# Designing a nanobody against a CopG ribbon-helix-helix protein

The target was a ribbon-helix-helix CopG domain-containing protein from Lachnospiraceae.

Target sequence: MKATSFRINRTLKEMEEEIIKRNDVTKASIHRKAIRNFYEDSDHKIMDKFLIKEKKSPNYVERKEKESVYLSEEMEKMLQEIAGENNCNISTVFFYALTIYVTREYSHL

Starting nanobody, numbered sequentially along the chain: QVQLVESGGGLVQAGGSLRLSCAASGFTFSSNVMAWYRQAPGKEREWVAAINSDGSHAKYADSVKGRFTISRDNAKNTVYLQMNSLKPEDTAVYYCYVLLYGEYWGQGTQVTVSA

Modelled complex:
């Protein structure tokens, strides 16, 4: 287990908190499921907007909120593999994977 | 392509009510979470409420809980914010919001609550 933090946006954080409360789950379990679900998806393509690194760009997807993450070796390998496929860093992969998982889970509360 | 258009803002006395509407287009509205944010002068934009895709579940910021109600009409691609018992501190520009594969904001509608 490796402790780290990644940046996400405020709405995603609020939705995640509600999933935790309503479904009686942990933040760690949400992170594991989000990463695994994206890894097992047949399509690992990350949208171009998420790959923009220049924070001043009008197309940059804002991620100002810190998200504390405990990464297992398995989770880190999954993120690194997808990051290599998209030529991006693992924080971008995490944010994208979490966005897909959390918005879907919240939409069905 | 994604468009969010707010309406229904205005000037109201403290204790009054307003209902905001947000007409959405350019994405599958009925499959997505919708939210409202607000921004008071000199302050950062703050989250107000969110509603799940079929409208069965909503969450609110503590400062508006019990006074504001978010709702949606998926047949009309519209999300609403009913604001009751308005206070001067509710004065802000109110924004409709959706998180798809990016953040999308409406132009905002001004709400001004006079003492």
């Amino acid at each position: 287990m490796k402790a780290t933090s990644f940046r996400i946006n405020r709405t995603l954080k609020e939705m995640e908190e509600e999933i935790i409360k309503r479904n009686d789950v942990t933040k760690a379990s949400i992170h594991r499921k989000a990463i695994r679900n994206f890894y097992e998806d047949s399509d690992h393509k990350i949208m171009d907007k998420f790959l923009i690194k220049e924070k001043k760009s009008p197309n940059y997807v804002e991620r100002k909120e810190k998200e504390s993450v405990y990464l297992s070796e398995e989770m880190e390998k999954m993120l690194q593999e997808i990051a290599g496929e998209n030529n991006c860093n693992i924080s971008t992969v995490f944010f994208y994977a979490l966005t897909i998982y959390v918005t879907r889970e919240y939409s069905h509360l | 392509q994604v468009q969010l258009v707010e309406s229904g803002g205005g000037l109201v006395q403290a204790g009054g009510s307003l209902r905001l509407s947000c007409a959405a287009s350019g994405f599958t509205f009925s499959s997505n979470v919708m939210a409202w944010y607000r921004q008071a002068p000199g302050k950062e934009r703050e989250w107000v409420a969110a509603i799940n895709s079929d409208g069965s579940h909503a969450k609110y910021a503590d400062s508006v809980k019990g006074r504001f109600t978010i709702s949606r009409d998926n047949a009309k691609n519209t999300v609403y914010l009913q604001m009751n018992s308005l206070k001067p501190e509710d004065t802000a520009v109110y924004y409709c919001y959706v998180l798809l594969y990016g953040e999308y904001w409406g132009q905002g509608t001004q709400v001004t609550v006079s003492a």

All structures and effects described here were computed, and none was measured in the laboratory.

Design 1. Y97N+L99V+G102M, all in the binder's CDR3, was predicted to diminish binding. The swaps removed an aromatic ring, shortened a hydrophobic side chain and filled a glycine position. Neither this design nor the starting nanobody could be placed reliably on the target, so contacts could not explain the loss. The starting nanobody remained the incumbent.

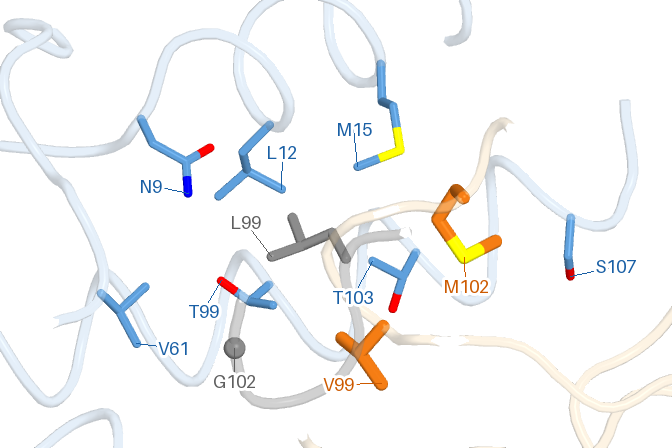
L99V+G102M with target N9, L12, V61, T99 and T103; old side chains are gray, new ones orange and target residues blue. In every panel, a dashed line is a polar contact in that particular model; the description keeps to bonds found in a majority of the models.

Design 2. With V33I+S53N+Y104G, predicted binding was essentially unchanged. The binder gained a methyl group in CDR1 and an amide in CDR2, and lost a ring in CDR3. Its placement was still uncertain, and the swaps were not kept.

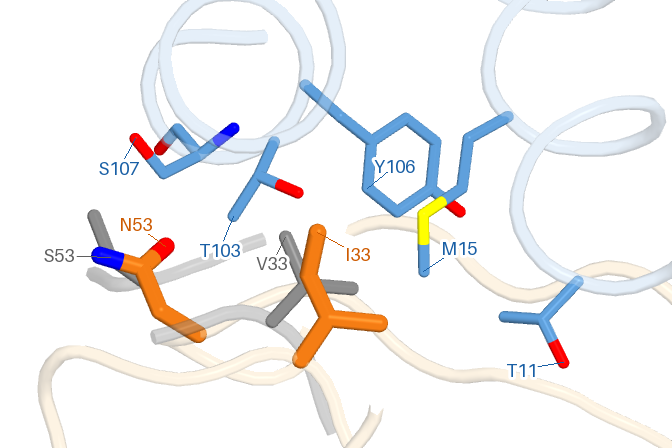
V33I+S53N with target T11, M15, Y106 and S107.

Design 3. K59R+L99V was expected to reduce affinity. The CDR2 swap preserved a positive charge, while the CDR3 swap again replaced leucine with the shorter valine. Without a dependable model of the complex, neither could be blamed, and both were dropped.

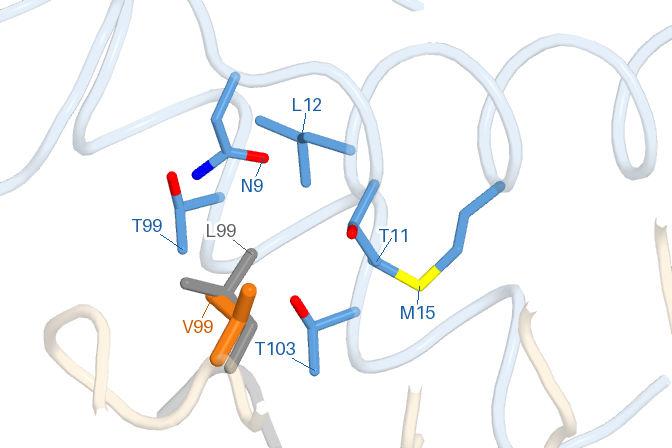
L99V with target N9, T11, L12, M15, T99 and T103.

Design 4. For A50E+Y97K+L99V, predicted affinity was lower. Charges replaced uncharged side chains in the binder's CDR2 and CDR3. Such groups are costly to bury without partners, but the binding mode was too uncertain to show whether that happened. The incumbent stood.

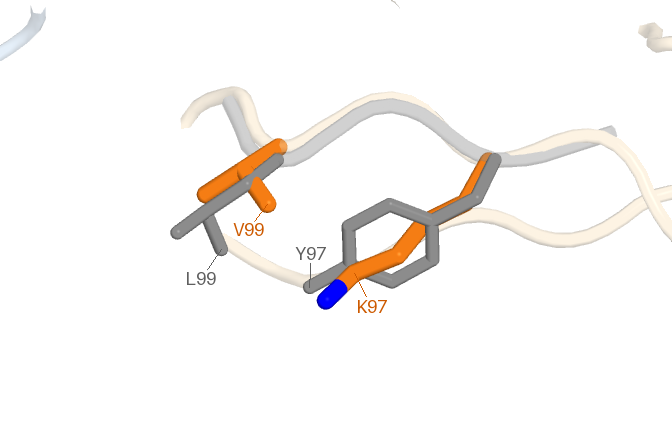
Y97K+L99V, with the old binder laid onto the new pose and no target residue near enough to draw.

Design 5. The single swap V33K was predicted to be damaging and was discarded. A long, charged side chain evidently suited this CDR1 position less well than a compact hydrophobic one, although there were no trustworthy contacts to say why.

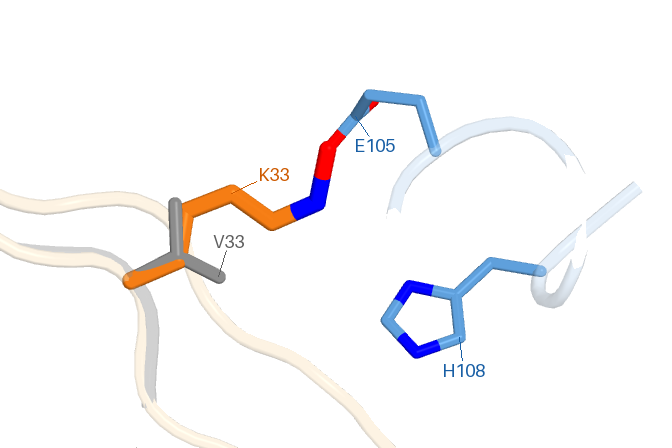
V33K with target E105 and H108, the old binder laid onto the new pose.

Design 6. V33D+A50F+N52P reduced predicted binding. It placed the opposite charge at binder position 33, and added a bulky ring and a backbone-restricting proline to CDR2. The complex remained ill-defined, the effects could not be separated, and the incumbent was retained.

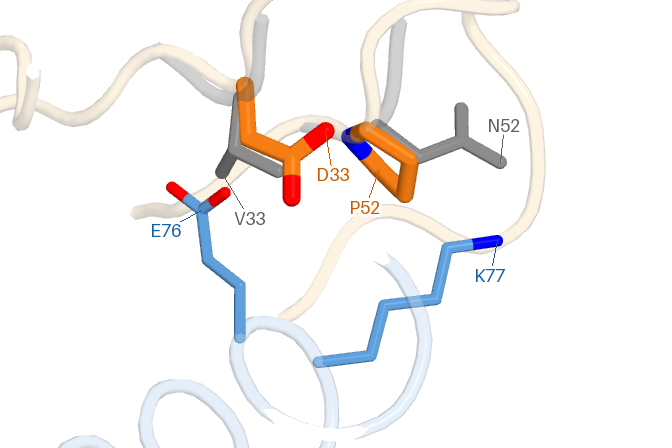
V33D+N52P with target E76 and K77, the old binder laid onto the new pose.

Design 7. L99I, made alone in CDR3, was expected to reduce affinity. Isoleucine matches leucine in size but branches closer to the backbone, as valine does. The loss therefore suggested that shape mattered at binder position 99, though no reliable placement confirmed this. Leucine stayed.

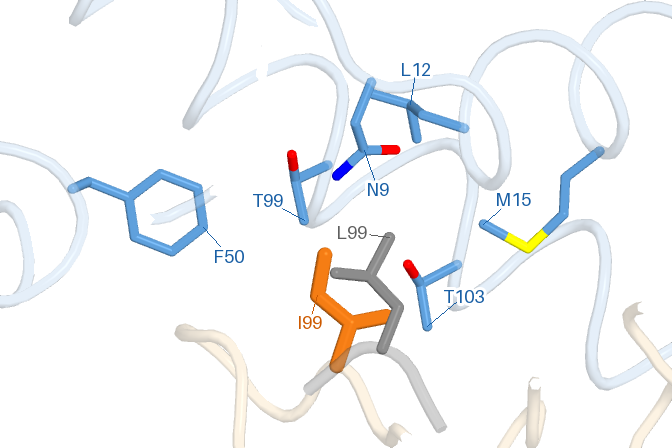
L99I with target N9, L12, M15, F50, T99 and T103.

Design 8. S56Y+Y104N was predicted to boost binding, and this design became the incumbent. The nanobody now took up a defined position on the target. Yet neither its Y56 in CDR2 nor its N104 in CDR3 touched the target consistently, so their contacts did not account for the gain. Any benefit may have been indirect, perhaps through loop conformation.

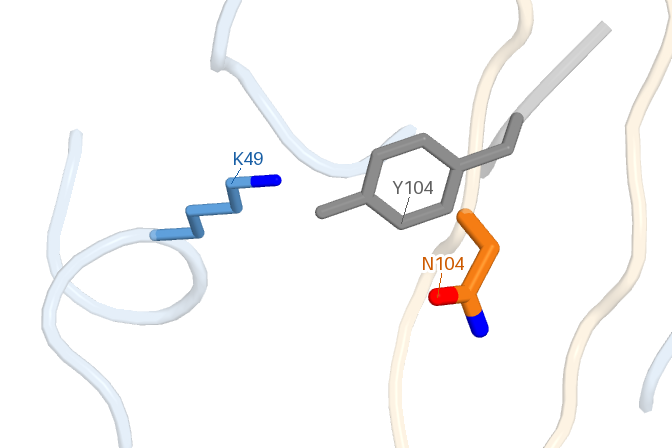
Y104N with target K49.

Design 9. Predicted affinity was lower after L99M+Y101Q+E103W. In the incumbent, binder L99 lay against target T11, L12, T99 and T103, binder Y101 against target T103 and R104, and binder E103 against target V61. The swaps put a more flexible chain, a polar amide and a large ring at these respective CDR3 positions, and the defined binding mode was lost. Any of them could have spoiled the fit, and none was kept.

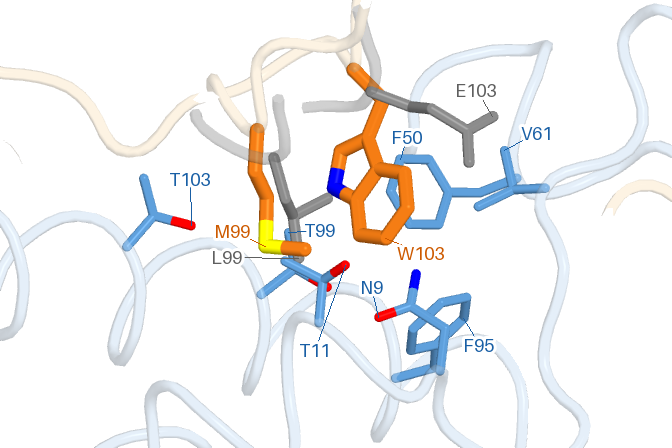
L99M+E103W with target N9, T11, F50, V61, F95, T99 and T103.

Design 10. G102T was expected to enhance affinity greatly. The binder's glycine had only grazed target F50 and T99, whereas threonine settled against target M47 and F50. Its methyl group plausibly supplied hydrophobic contact that glycine could not, and its more restricted backbone may have steadied CDR3. Farther away, binder S53 gained a hydrogen bond to target Y106. This design became the incumbent, with a gain attributable to one swap.

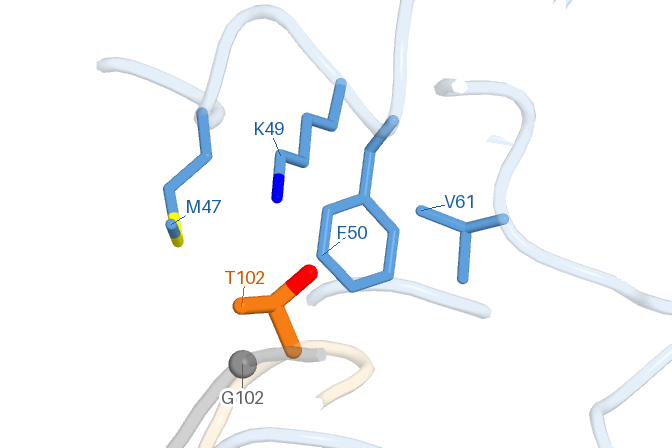
G102T with target M47, K49, F50 and V61.

Design 11. K59H+Y97Q+E103D was predicted to diminish binding severely. Binder K59 had formed salt bridges with target E14 and E17, which a shorter, mostly neutral histidine would struggle to maintain. Binder Y97 had hydrogen-bonded to target N9 and rested on T11. Binder E103 had lain against target V61 and hydrogen-bonded to N9 and the backbone of E62, despite that residue's like charge. The shorter replacements may have fallen short of these partners. No dependable complex remained, and the incumbent stood.

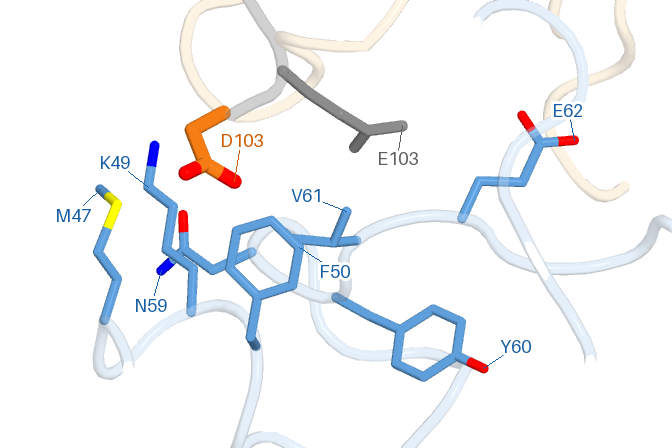
E103D with target Y60, V61 and E62, the variant laid onto the earlier design's pose.

Design 12. With V33Y+N52D+L99I, predicted binding was sharply reduced. Binder V33 had fitted against target T11, M15 and Y106, where tyrosine may have been too large. Binder N52 had hydrogen-bonded to target E18, and aspartate would replace its donor group with a repelling charge. Binder L99, which shared target T11 and M15 with V33, received a swap already unfavorable on its own. The placement became uncertain, and all three swaps were dropped.

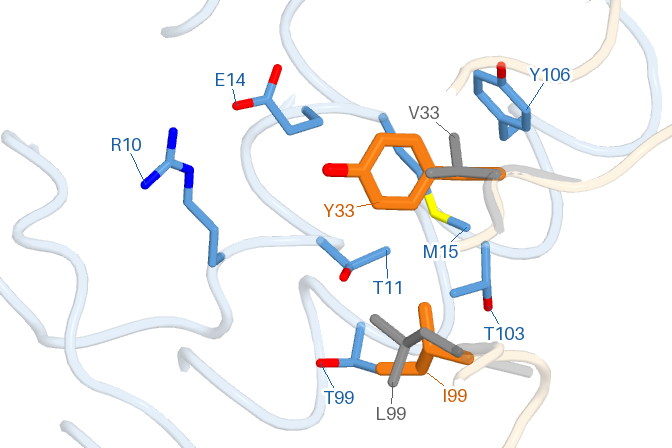
V33Y+L99I with target T11, M15, T99, T103 and Y106, the variant laid onto the earlier design's pose.

Design 13. A35P+Y97N+L99V+E103D was predicted to be highly damaging. Binder A35, in CDR1, had only brushed target T11, but proline there could have distorted the backbone. The other swaps shortened CDR3 side chains that engaged target N9, the surface around L12, and V61 and E62. With the binding mode no longer defined, no single cause could be identified, and the incumbent was retained.

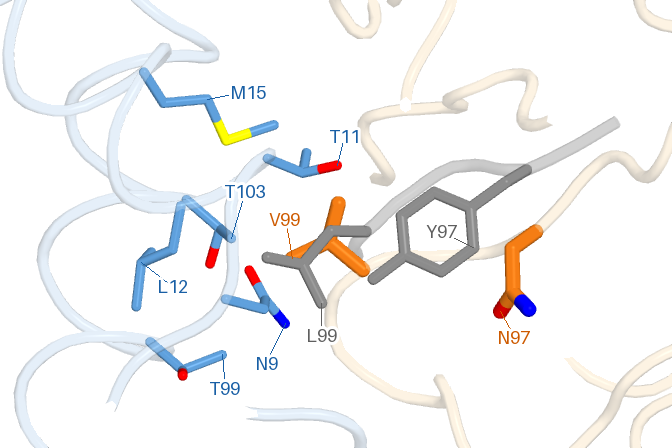
Y97N+L99V with target N9, T11, L12, M15, T99 and T103.

Design 14. Predicted affinity was higher with S31I+K59R+L99F, which became the incumbent. Binder I31, in CDR1, touched target S107 as serine had, and binder R59 kept the salt bridge to target E14 but not to E17. Binder F99 retained target T11, L12 and T99 and reached N9, while giving up M15 and T103. Its flat ring may have covered this largely uncharged surface better than leucine. Elsewhere, binder E103 gained contact with target E62, but hydrogen bonds from binder Y37 to target E62 and from the binder's S53 backbone to target Y106 disappeared. The net gain could not be assigned to one swap.

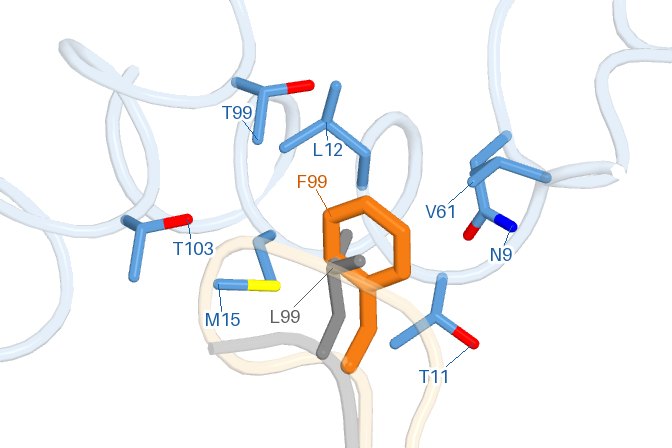
L99F with target N9, T11, L12, M15, T99 and T103.

Design 15. I31W+D54G+L100T+N104Y improved predicted binding and was carried forward as the incumbent. Binder D54 had sat near the like-charged target E18, so glycine plausibly relieved a repulsion, and nearby binder Y56 now hydrogen-bonded to E18. Binder W31 still lay against target S107, binder T100 only skimmed target T103 as leucine had, and the restored Y104 made no consistent contact. The hydrogen bonds lost in design 14 returned, although binder E103 lost its bond to target N9 and its packing against E62. Charge relief was an attractive explanation, but D54G was not tested alone.

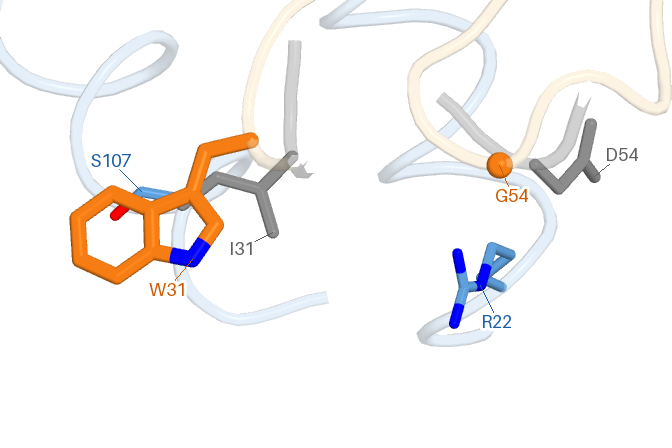
I31W+D54G with target R22 and S107.

Design 16. S53T+Y56K+F99L was expected to reduce affinity markedly. Binder S53 had hydrogen-bonded to target Y106 through both backbone and side chain, an arrangement that an extra methyl group might crowd. Lysine at binder position 56 offered a charge complementary to target E18 but gave up the tyrosine that bonded to it. Leucine removed the ring that by now lay against target N9, T11, L12, F95 and T99. The model lost its defined placement, and the swaps were discarded.

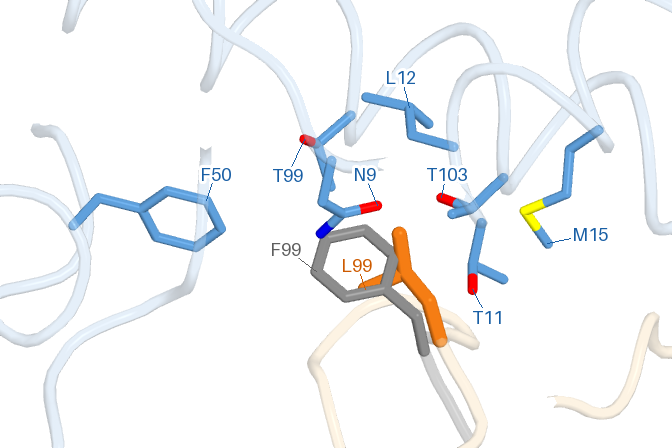
F99L with target N9, T11, L12, M15, T99 and T103.

Design 17. For N52Y+S53V+T100H+E103D, predicted affinity was far lower. The CDR2 swaps removed the amide that bonded to target E18 and the hydroxyl that bonded to target Y106. In CDR3, histidine added bulk beside target T103, and aspartate shortened the side chain that reached target V61 and the E62 backbone. Several polar contacts were probably disrupted together, but no reliable complex remained to confirm it. The incumbent stood.

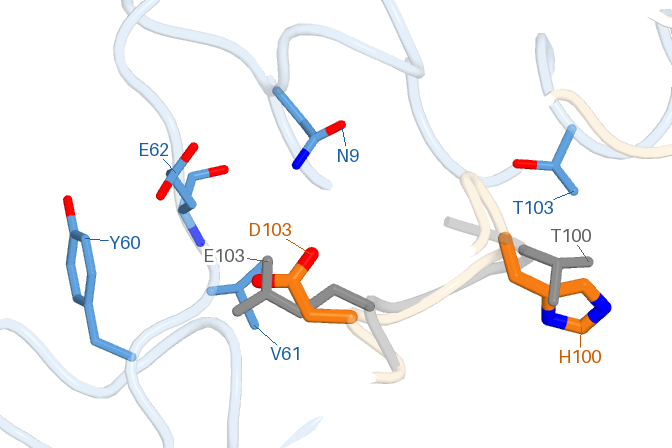
T100H+E103D with target N9, V61, E62 and T103, the variant laid onto the earlier design's pose.

The best design overall was design 15, which carried S31W+D54G+S56Y+K59R+L99F+L100T+G102T relative to the start. Its predicted binding was greatly improved, and its interface was modelled with confidence.

Final sequence: QVQLVESGGGLVQAGGSLRLSCAASGFTFSWNVMAWYRQAPGKEREWVAAINSGGYHARYADSVKGRFTISRDNAKNTVYLQMNSLKPEDTAVYYCYVFTYTEYWGQGTQVTVSA

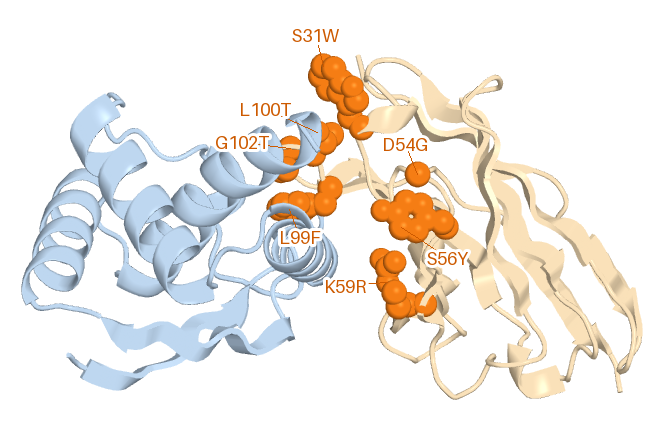
The final complex, with the target pale blue, the binder pale orange and side chains that differ from the start as orange spheres.

Against this target, the predictions favored a CDR3 that covered the uncharged faces of the helices. Binder position 99 suited phenylalanine, lying against target L12, F95 and T99, and position 102 suited threonine, against target M47 and F50, the only gain traced to a single swap. Binder Y101 covered target I100 and T103, Y97 hydrogen-bonded to target N9, and E103 reached the backbone of target E62. In CDR1, a compact V33 fitted against target T11 and Y106, and W31 against target S107.

In CDR2, the predictions favored a positive charge at binder position 59 for target E14, neutral hydrogen-bond donors at 52 and 56 for target E18, and a small serine at 53 for target Y106. The binder's framework also took part, with Y37 bonding to target E62, E44 pairing with target K64, and W47 lying against target R10.

The predictions disfavored valine or isoleucine at binder position 99, charge or a large ring at 33, acidic groups near target E18, and shorter side chains at 97 and 103. Of these, only L99I and V33K were tested alone, both before the binding mode was defined, so the rest remained inferences from combined swaps.